# Tuning a nanobody against a Lacticaseibacillus DUF4176 protein

The starting design is a nanobody that sits against strands and acidic loops of a DUF4176 domain-containing protein from Lacticaseibacillus.

Target: MLTKEQYFMSNIYPLGSVVTLKDGTQKVMIIGRGVVTNGDEGKEFFDYVACLYPAGIFNEQMIYFNQENIDHCFFKGFSDEEEAAFDEVYPSLVAKLPEDVKRGEV

Starting nanobody: EVQLVESGGGLVQPGGSLRLSCAASGFTISNSRISWVRQAPGKGLEWIGRINRGGDTKYNPSLKSLVTISRDNSKNTLYLQMNSLRAEDTATYYCARRKRYYPNLEYWGQGTTVTVSS

In silico complex, binder last:
């Protein structure tokens, strides 16, 4: 376990966290972090990809959003030493993205 | 129900200008990212540009000097101004909306046809 002082600077939610998004009431569950899409406008980066709660990925397209799009967190997912390590390196992973990858807007 | 209806197409001479409209219903246009896309006869879809929720525009670099996207929130309508039109701009022009938080364009209009010819 990492020390309690180490890198609580990151706000990134663990996998399995259940949240609602701004302008919506649908709960979603975070299933991925630091994802890049490739669409009509080129490559876009998002902090999160999620499925609908509680059904999961059944019959639903995945949804993409950033930290600032979260309205409320109902459950913070499982977090252990591996999660702490990912949280620590996440900003450097984002900083290594190519310049043609723009932060997605939703 | 979400609907998008394009209008303003027609025959125009080379070098001319044309303004297309996209009337939206079932949602507020200022709350959505909406794109203009075109398809020339026998060709694939070509993205023209989009306006985001905050009103910022982005354009296909190859078309940026020829087009301007704007909107009138009071009429719930999006516009595409096209200038210096050429024969290769002959196409069916669509407006299309993505649902918030979803990556793909999911709601399309029927299209309006622009023919650039003498």
């Amino acid at each position: 376990m990492l020390t309690k002082e180490q890198y609580f600077m990151s706000n990134i939610y663990p996998l399995g966290s259940v949240v609602t998004l701004k302008d919506g009431t649908q709960k979603v569950m975070i299933i991925g972090r630091g994802v890049v899409t490739n669409g009509d406008e080129g490559k876009e980066f998002f902090d999160y990809v999620a499925c609908l709660y509680p059904a999961g990925i059944f019959n639903e397209q995945m949804i993409y959003f950033n930290q600032e799009n979260i309205d409320h967190c109902f459950f913070k997912g499982f977090s252990d030493e591996e999660e702490a390590a990912f949280d620590e390196v996440y900003p450097s992973l984002v900083a290594k993205l190519p310049e043609d990858v723009k932060r997605g807007e939703v | 129900e979400v609907q998008l209806v394009e209008s303003g197409g027609g025959l125009v001479q080379p070098g001319g200008s044309l303004r297309l409209s996209c009337a939206a219903s079932g949602f507020t246009i200022s709350n959505s990212r909406i794109s203009w896309v075109r398809q020339a006869p026998g060709k694939g879809l070509e993205w023209i540009g989009r306006i985001n929720r905050g009103g910022d525009t982005k354009y296909n670099p190859s078309l940026k000097s020829l087009v301007t996207i704007s909107r009138d929130n009071s009429k719930n309508t999006l516009y595409l101004q096209m200038n210096s039109l050429r024969a290769e701009d002959t196409a069916t022009y669509y407006c299309a909306r993505r649902k918030r938080y979803y990556p793909n364009l999911e709601y399309w209009g029927q299209g309006t046809t622009v023919t650039v010819s003498s």

Numbering is sequential along each chain, and residues are the binder's unless marked as the target's. In CDR3, Y101, Y102 and P103 cover a hydrophobic patch formed by target L21, I63, Y64 and F65. Around it, R33, R50 and R98 form salt bridges in the target's E41 and E44 region, while R53 and R100 pair with target D23. All structures and binding effects here come from computation, not experiment.

Each trial mutates the parent sequence, the best design so far.

## The CDR3 tip and neighbouring CDR2

What does Y101L do? Y101 lies against target L21, F65, N69 and V106 and hydrogen-bonds to the target backbone at K22 and Y64.

Prediction: Predicted binding is greatly reduced, and no reliable pose emerges. Leucine probably cannot replace the ring's broad surface and hydroxyl.

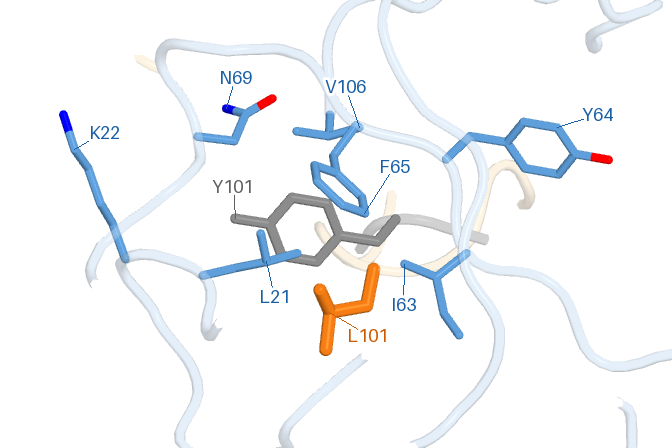
Y101L near target L21, F65 and V106, with the old side chain gray, the new orange and target residues blue. These views use one predicted model apiece and draw its polar contacts as dashes; the text follows the consensus of the predictions, so the two can differ.

What about R100L+Y101A? Besides the tyrosine, this replaces an arginine that pairs with target D23 and rests on target V106.

Prediction: The pair is predicted to weaken binding sharply, leaving the pose uncertain. Losing the ring may suffice, though the two effects are not separated.

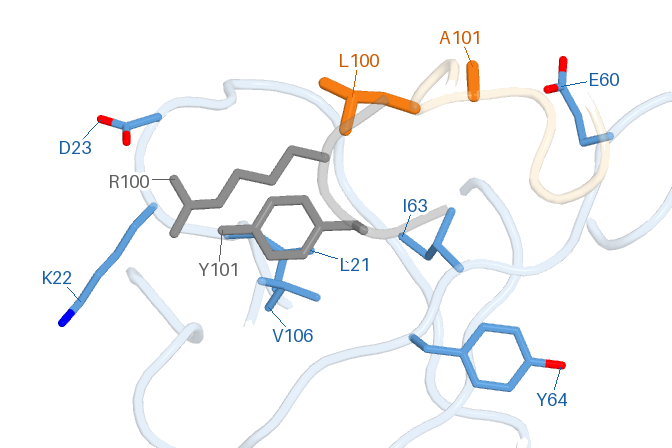
R100L+Y101A overlaid on the parent's pose, near target L21, D23 and V106.

Does N52S matter? In CDR2, N52 hydrogen-bonds to target E105.

Prediction: Predicted binding is essentially unchanged, and the mutation is not kept. Serine only grazes target E105, suggesting that the bond contributes little.

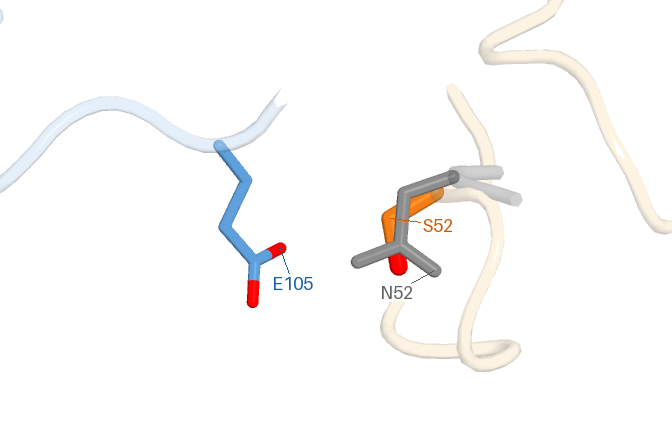
N52S beside target E105.

How does R100W fare, replacing the arginine that contacts target D23 and V106?

Prediction: Predicted affinity is lower, with no dependable pose. Tryptophan offers surface for packing but lacks the charge that probably suits target D23.

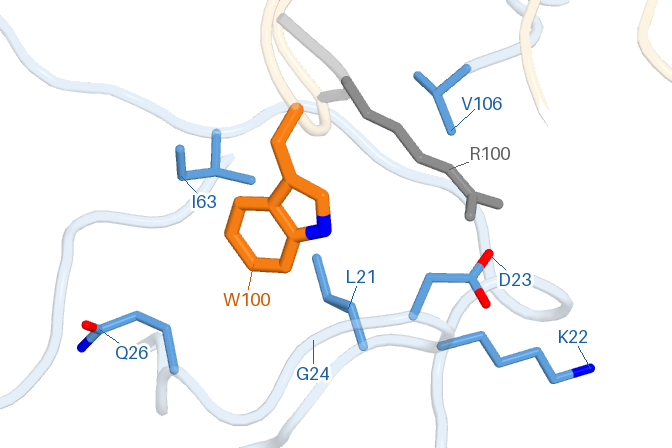
R100W near target D23 and V106.

What if Y101S puts a small hydroxyl side chain where the ring meets target L21 and F65?

Prediction: This is predicted to be very damaging, and the binder cannot be placed reliably. A hydroxyl without the ring's reach and bulk seems insufficient.

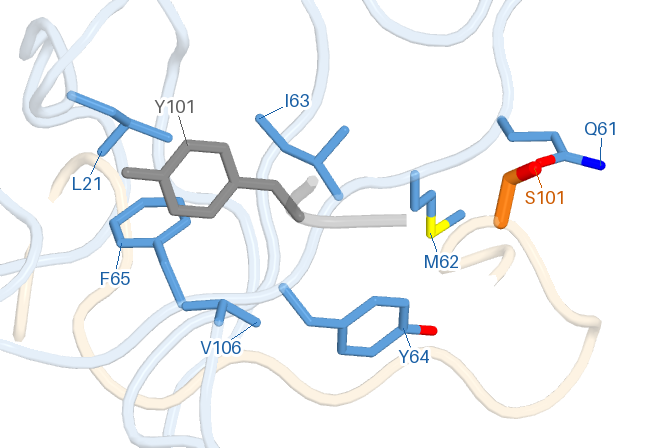
Y101S overlaid on the parent's pose, near target L21, I63 and F65.

## The rim of the interface

What follows from L105N? L105, in CDR3, only brushes target D40.

Prediction: Predicted binding is improved, and L105N joins the parent sequence. Asparagine merely skims target Q61, but K58 gains a salt bridge to target E41, and Y101 and Y102 add packing on target I63 and M62, respectively. A polar residue here may help the loop settle.

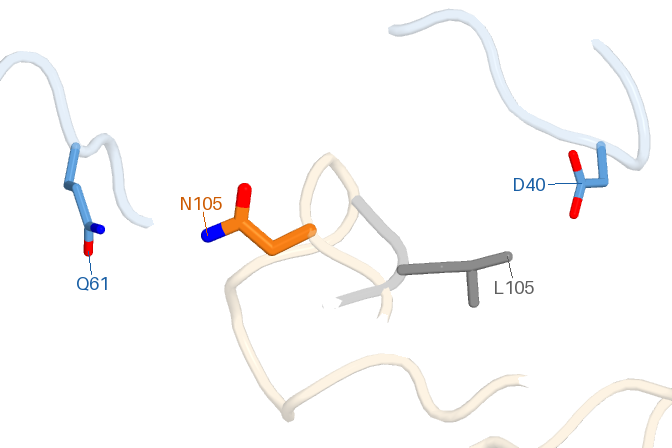
L105N with target D40 and Q61.

What does N31D+I34M do? Neither CDR1 residue holds a steady contact with the target.

Prediction: Predicted affinity is higher, and both mutations are carried forward. The new residues make no steady contact either, so the contacts do not explain the gain, and neither can be credited alone.

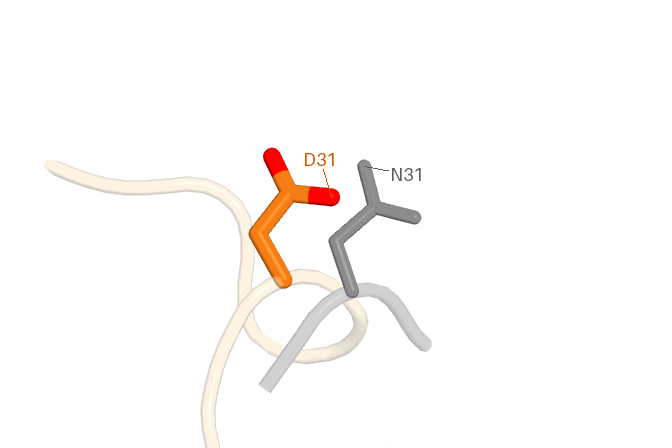
N31D, with no target residue close enough to draw.

## The acidic loops and adjoining strands

How does K58M+R100F fare? K58 forms a salt bridge with target E41, while R100 contacts target K22, D23 and V106.

Prediction: Predicted binding is much reduced, and the pose is unresolved. Removing two positive charges facing an acidic surface is the likely cause.

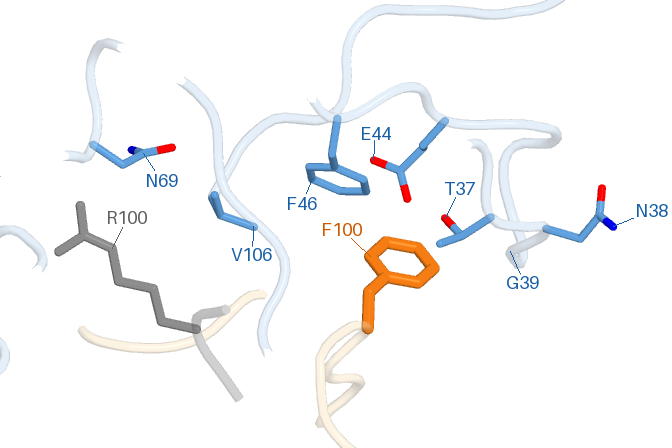
R100F overlaid on the parent's pose, with target T37, E44, F46 and V106.

What about N52K+N104A+E106R? N52 and N104 hydrogen-bond to target E105 and Y64, respectively, and E106 sits near the like charge of target D40.

Prediction: The combination is predicted to weaken binding. K52 and R106 form salt bridges with target E105 and D40, and A104 rests on target Y64. The lost hydrogen bond to that tyrosine may matter, but the contacts give no clear explanation.

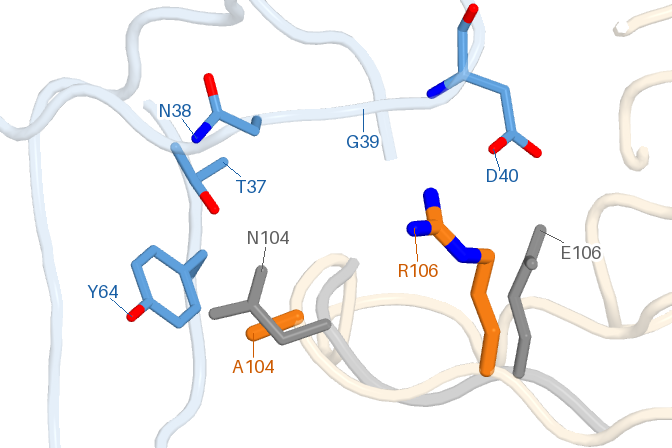
N104A+E106R near target D40 and Y64.

What happens with R33L? R33 pairs with target E41 and E44 and hydrogen-bonds to the backbone of target E105.

Prediction: Predicted affinity is lower. Leucine hardly reaches target E41, and this acidic cluster probably needs a long, positive partner.

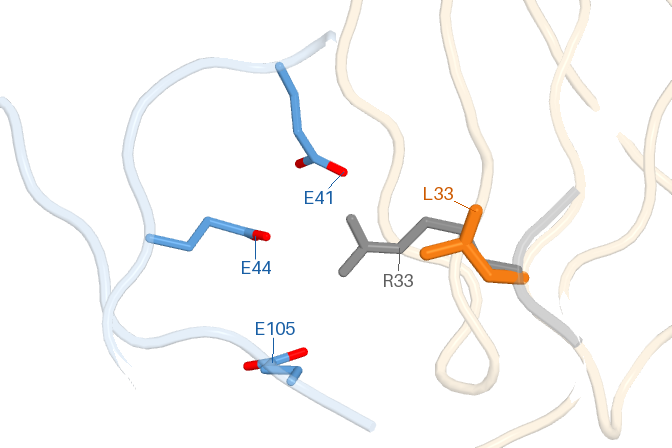
R33L with target E41, E44 and E105.

And R100W+Y102F? R100 contacts target K22, D23 and V106, while Y102 lies on target M62 and I63.

Prediction: Together they are predicted to be highly damaging, with no trustworthy pose. R100W was unfavorable alone in an earlier parent and probably contributes, while the share of Y102F is unknown.

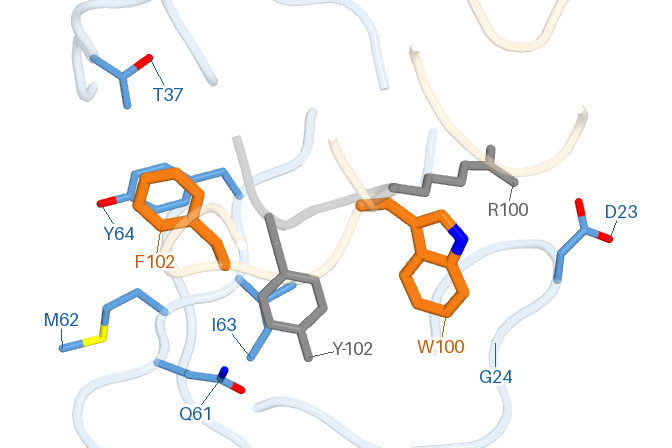
R100W+Y102F overlaid on the parent's pose, near target D23, M62 and I63.

What does K58Y do where lysine lies along target E41 and pairs with its charge?

Prediction: Predicted binding is reduced. Tyrosine finds no lasting contact, and R98, P103 and N104 each lose one, although R50 and R100 gain others. The lost salt bridge plausibly matters in this pose.

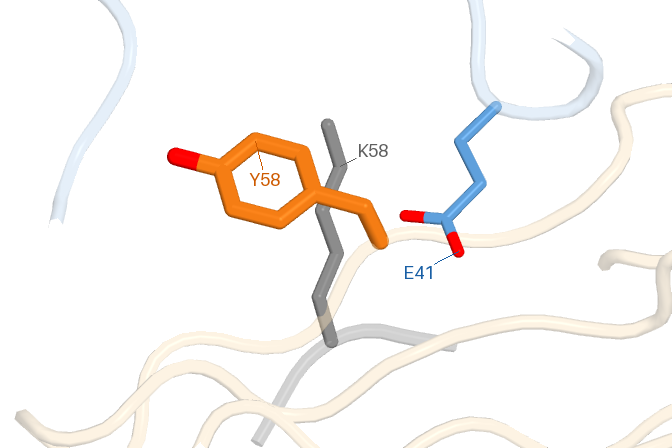
K58Y beside target E41.

## CDR3 and the surrounding binding face

How does R100K+Y101L+N104D fare? R100 pairs with target D23, Y101 covers the hydrophobic patch, and N104 hydrogen-bonds to target Y64.

Prediction: Predicted affinity is far lower, and the binder's placement is uncertain. Lysine preserves the charge, but Y101L could account for the loss, given its earlier effect alone.

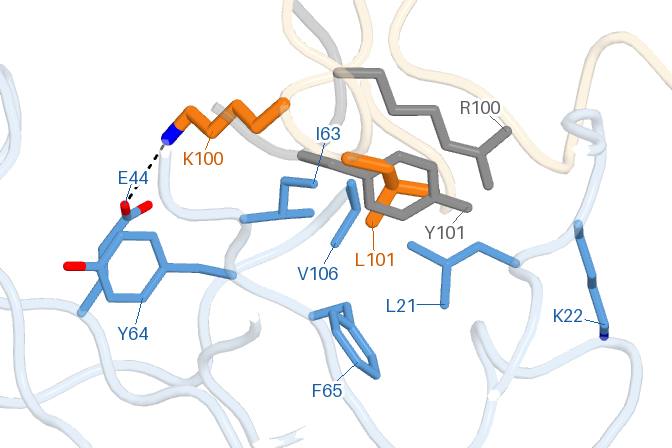
R100K+Y101L near target L21, I63, F65 and V106.

What comes of N52H+Y102S+E106D? N52 bonds to target E105, Y102 rests on target M62 and I63, and E106 lies near target D40.

Prediction: The trio is predicted to strengthen binding and enters the parent sequence. H52 grazes target E105 and V106, S102 brushes target Y64, and D106 has no steady contact. The pose shifts: R50 moves its salt bridge from target E41 to E105, and target E41 pairs with R98 while releasing K58. Reduced repulsion and a less bulky loop may help, but no mutation is isolated.

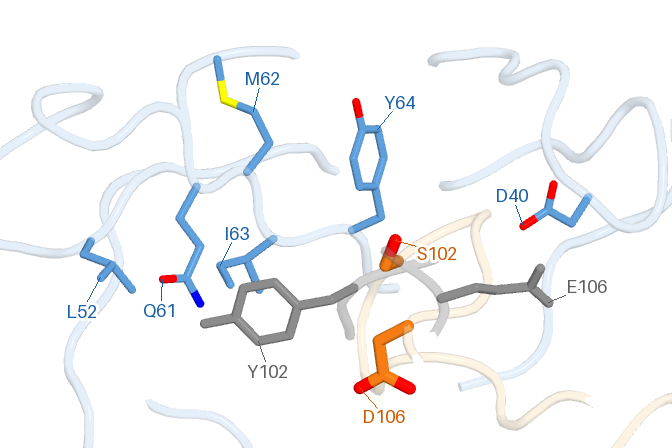
Y102S+E106D near target D40, M62, I63 and Y64.

What does S35Y do? This small CDR1 residue makes only glancing contact with target E41.

Prediction: Predicted binding is sharply reduced. Tyrosine presses against target E41 and hydrogen-bonds to it, but N104 loses its bond to the backbone of target D40. The added bulk may disturb how that target loop sits.

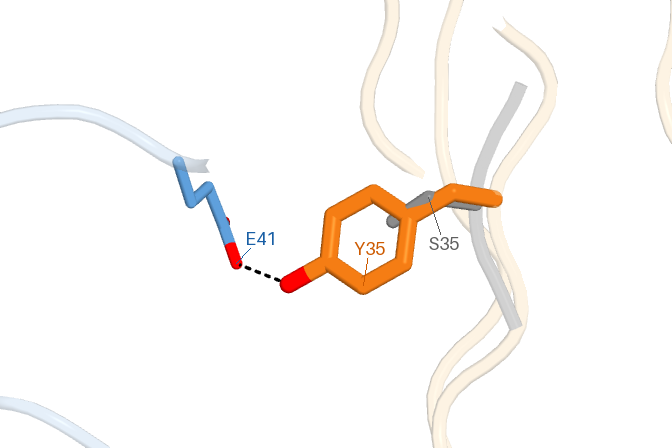
S35Y beside target E41.

What about P103L? P103 rests on target T37 and Y64 and shares a backbone hydrogen bond with target D40.

Prediction: The mutation is predicted to be damaging. Leucine adds packing on target F46, but the backbone bond disappears, as do polar contacts from R33, Y101 and N104. Proline probably holds CDR3 in a useful shape.

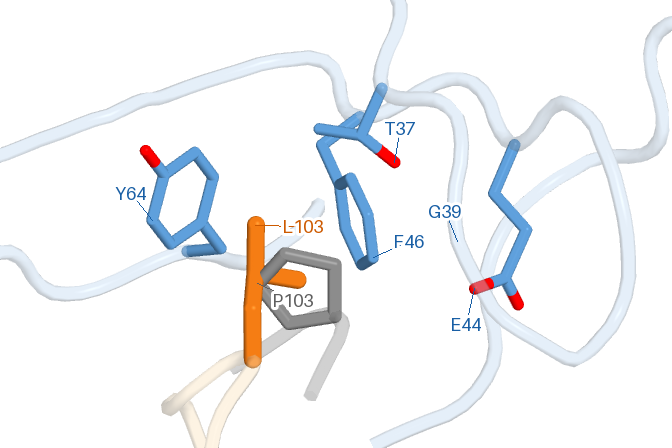
P103L near target T37, F46 and Y64.

How does H52W+K99L fare? H52 lightly touches target E105 and V106, and K99 has no steady target partner.

Prediction: Predicted affinity is much lower. W52 lies against both target residues and L99 stays free of steady contact, while R98 loses its salt bridge to target E41 and P103 its bond to target D40. Either mutation might displace CDR3.

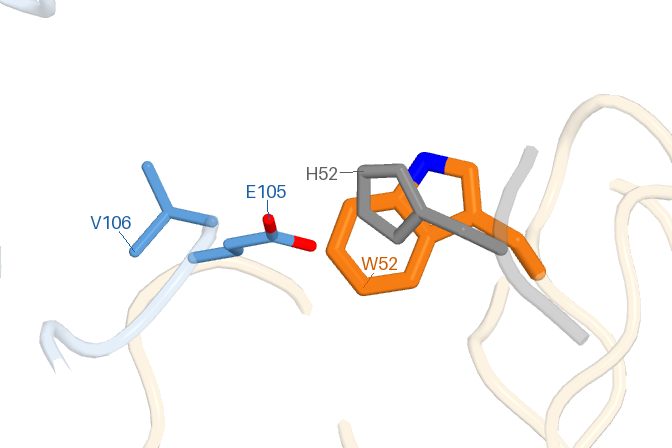
H52W with target E105 and V106.

## What this target wants

The best design carries N31D+I34M+N52H+Y102S+L105N+E106D. Its predicted binding is greatly improved over the start, and its interface is modelled with confidence.

Final nanobody: EVQLVESGGGLVQPGGSLRLSCAASGFTISDSRMSWVRQAPGKGLEWIGRIHRGGDTKYNPSLKSLVTISRDNSKNTLYLQMNSLRAEDTATYYCARRKRYSPNNDYWGQGTTVTVSS

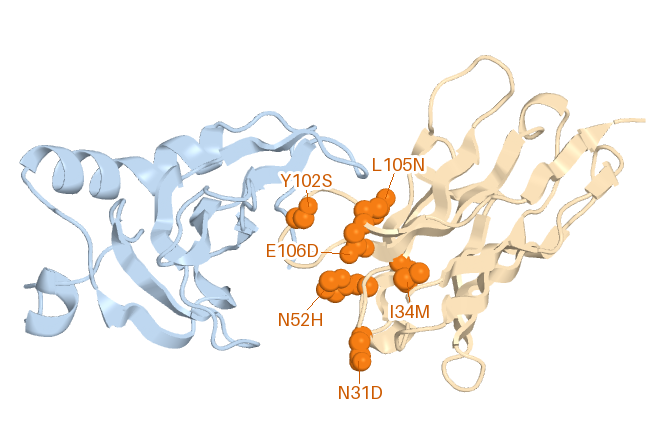
The whole final complex, with the target pale blue, the binder pale orange and changed side chains as orange spheres.

The predictions favor an aromatic anchor surrounded by positive charge. Tyrosine at 101 covers target L21, I63, F65 and V106, and arginine at 100 pairs with target D23. Arginines at 33, 50 and 98 serve the acidic cluster of target E41, E44 and E105, though only R33 was tested. Proline at 103 and polar asparagines at 104 and 105 hold the target loop at D40.

They disfavor replacing Y101 with smaller side chains, trading salt-bridging residues for hydrophobic or aromatic ones, and adding bulk at 35 or 103. An extra local contact is no guarantee of higher predicted affinity, especially when it comes at the expense of CDR3's existing hydrogen bonds.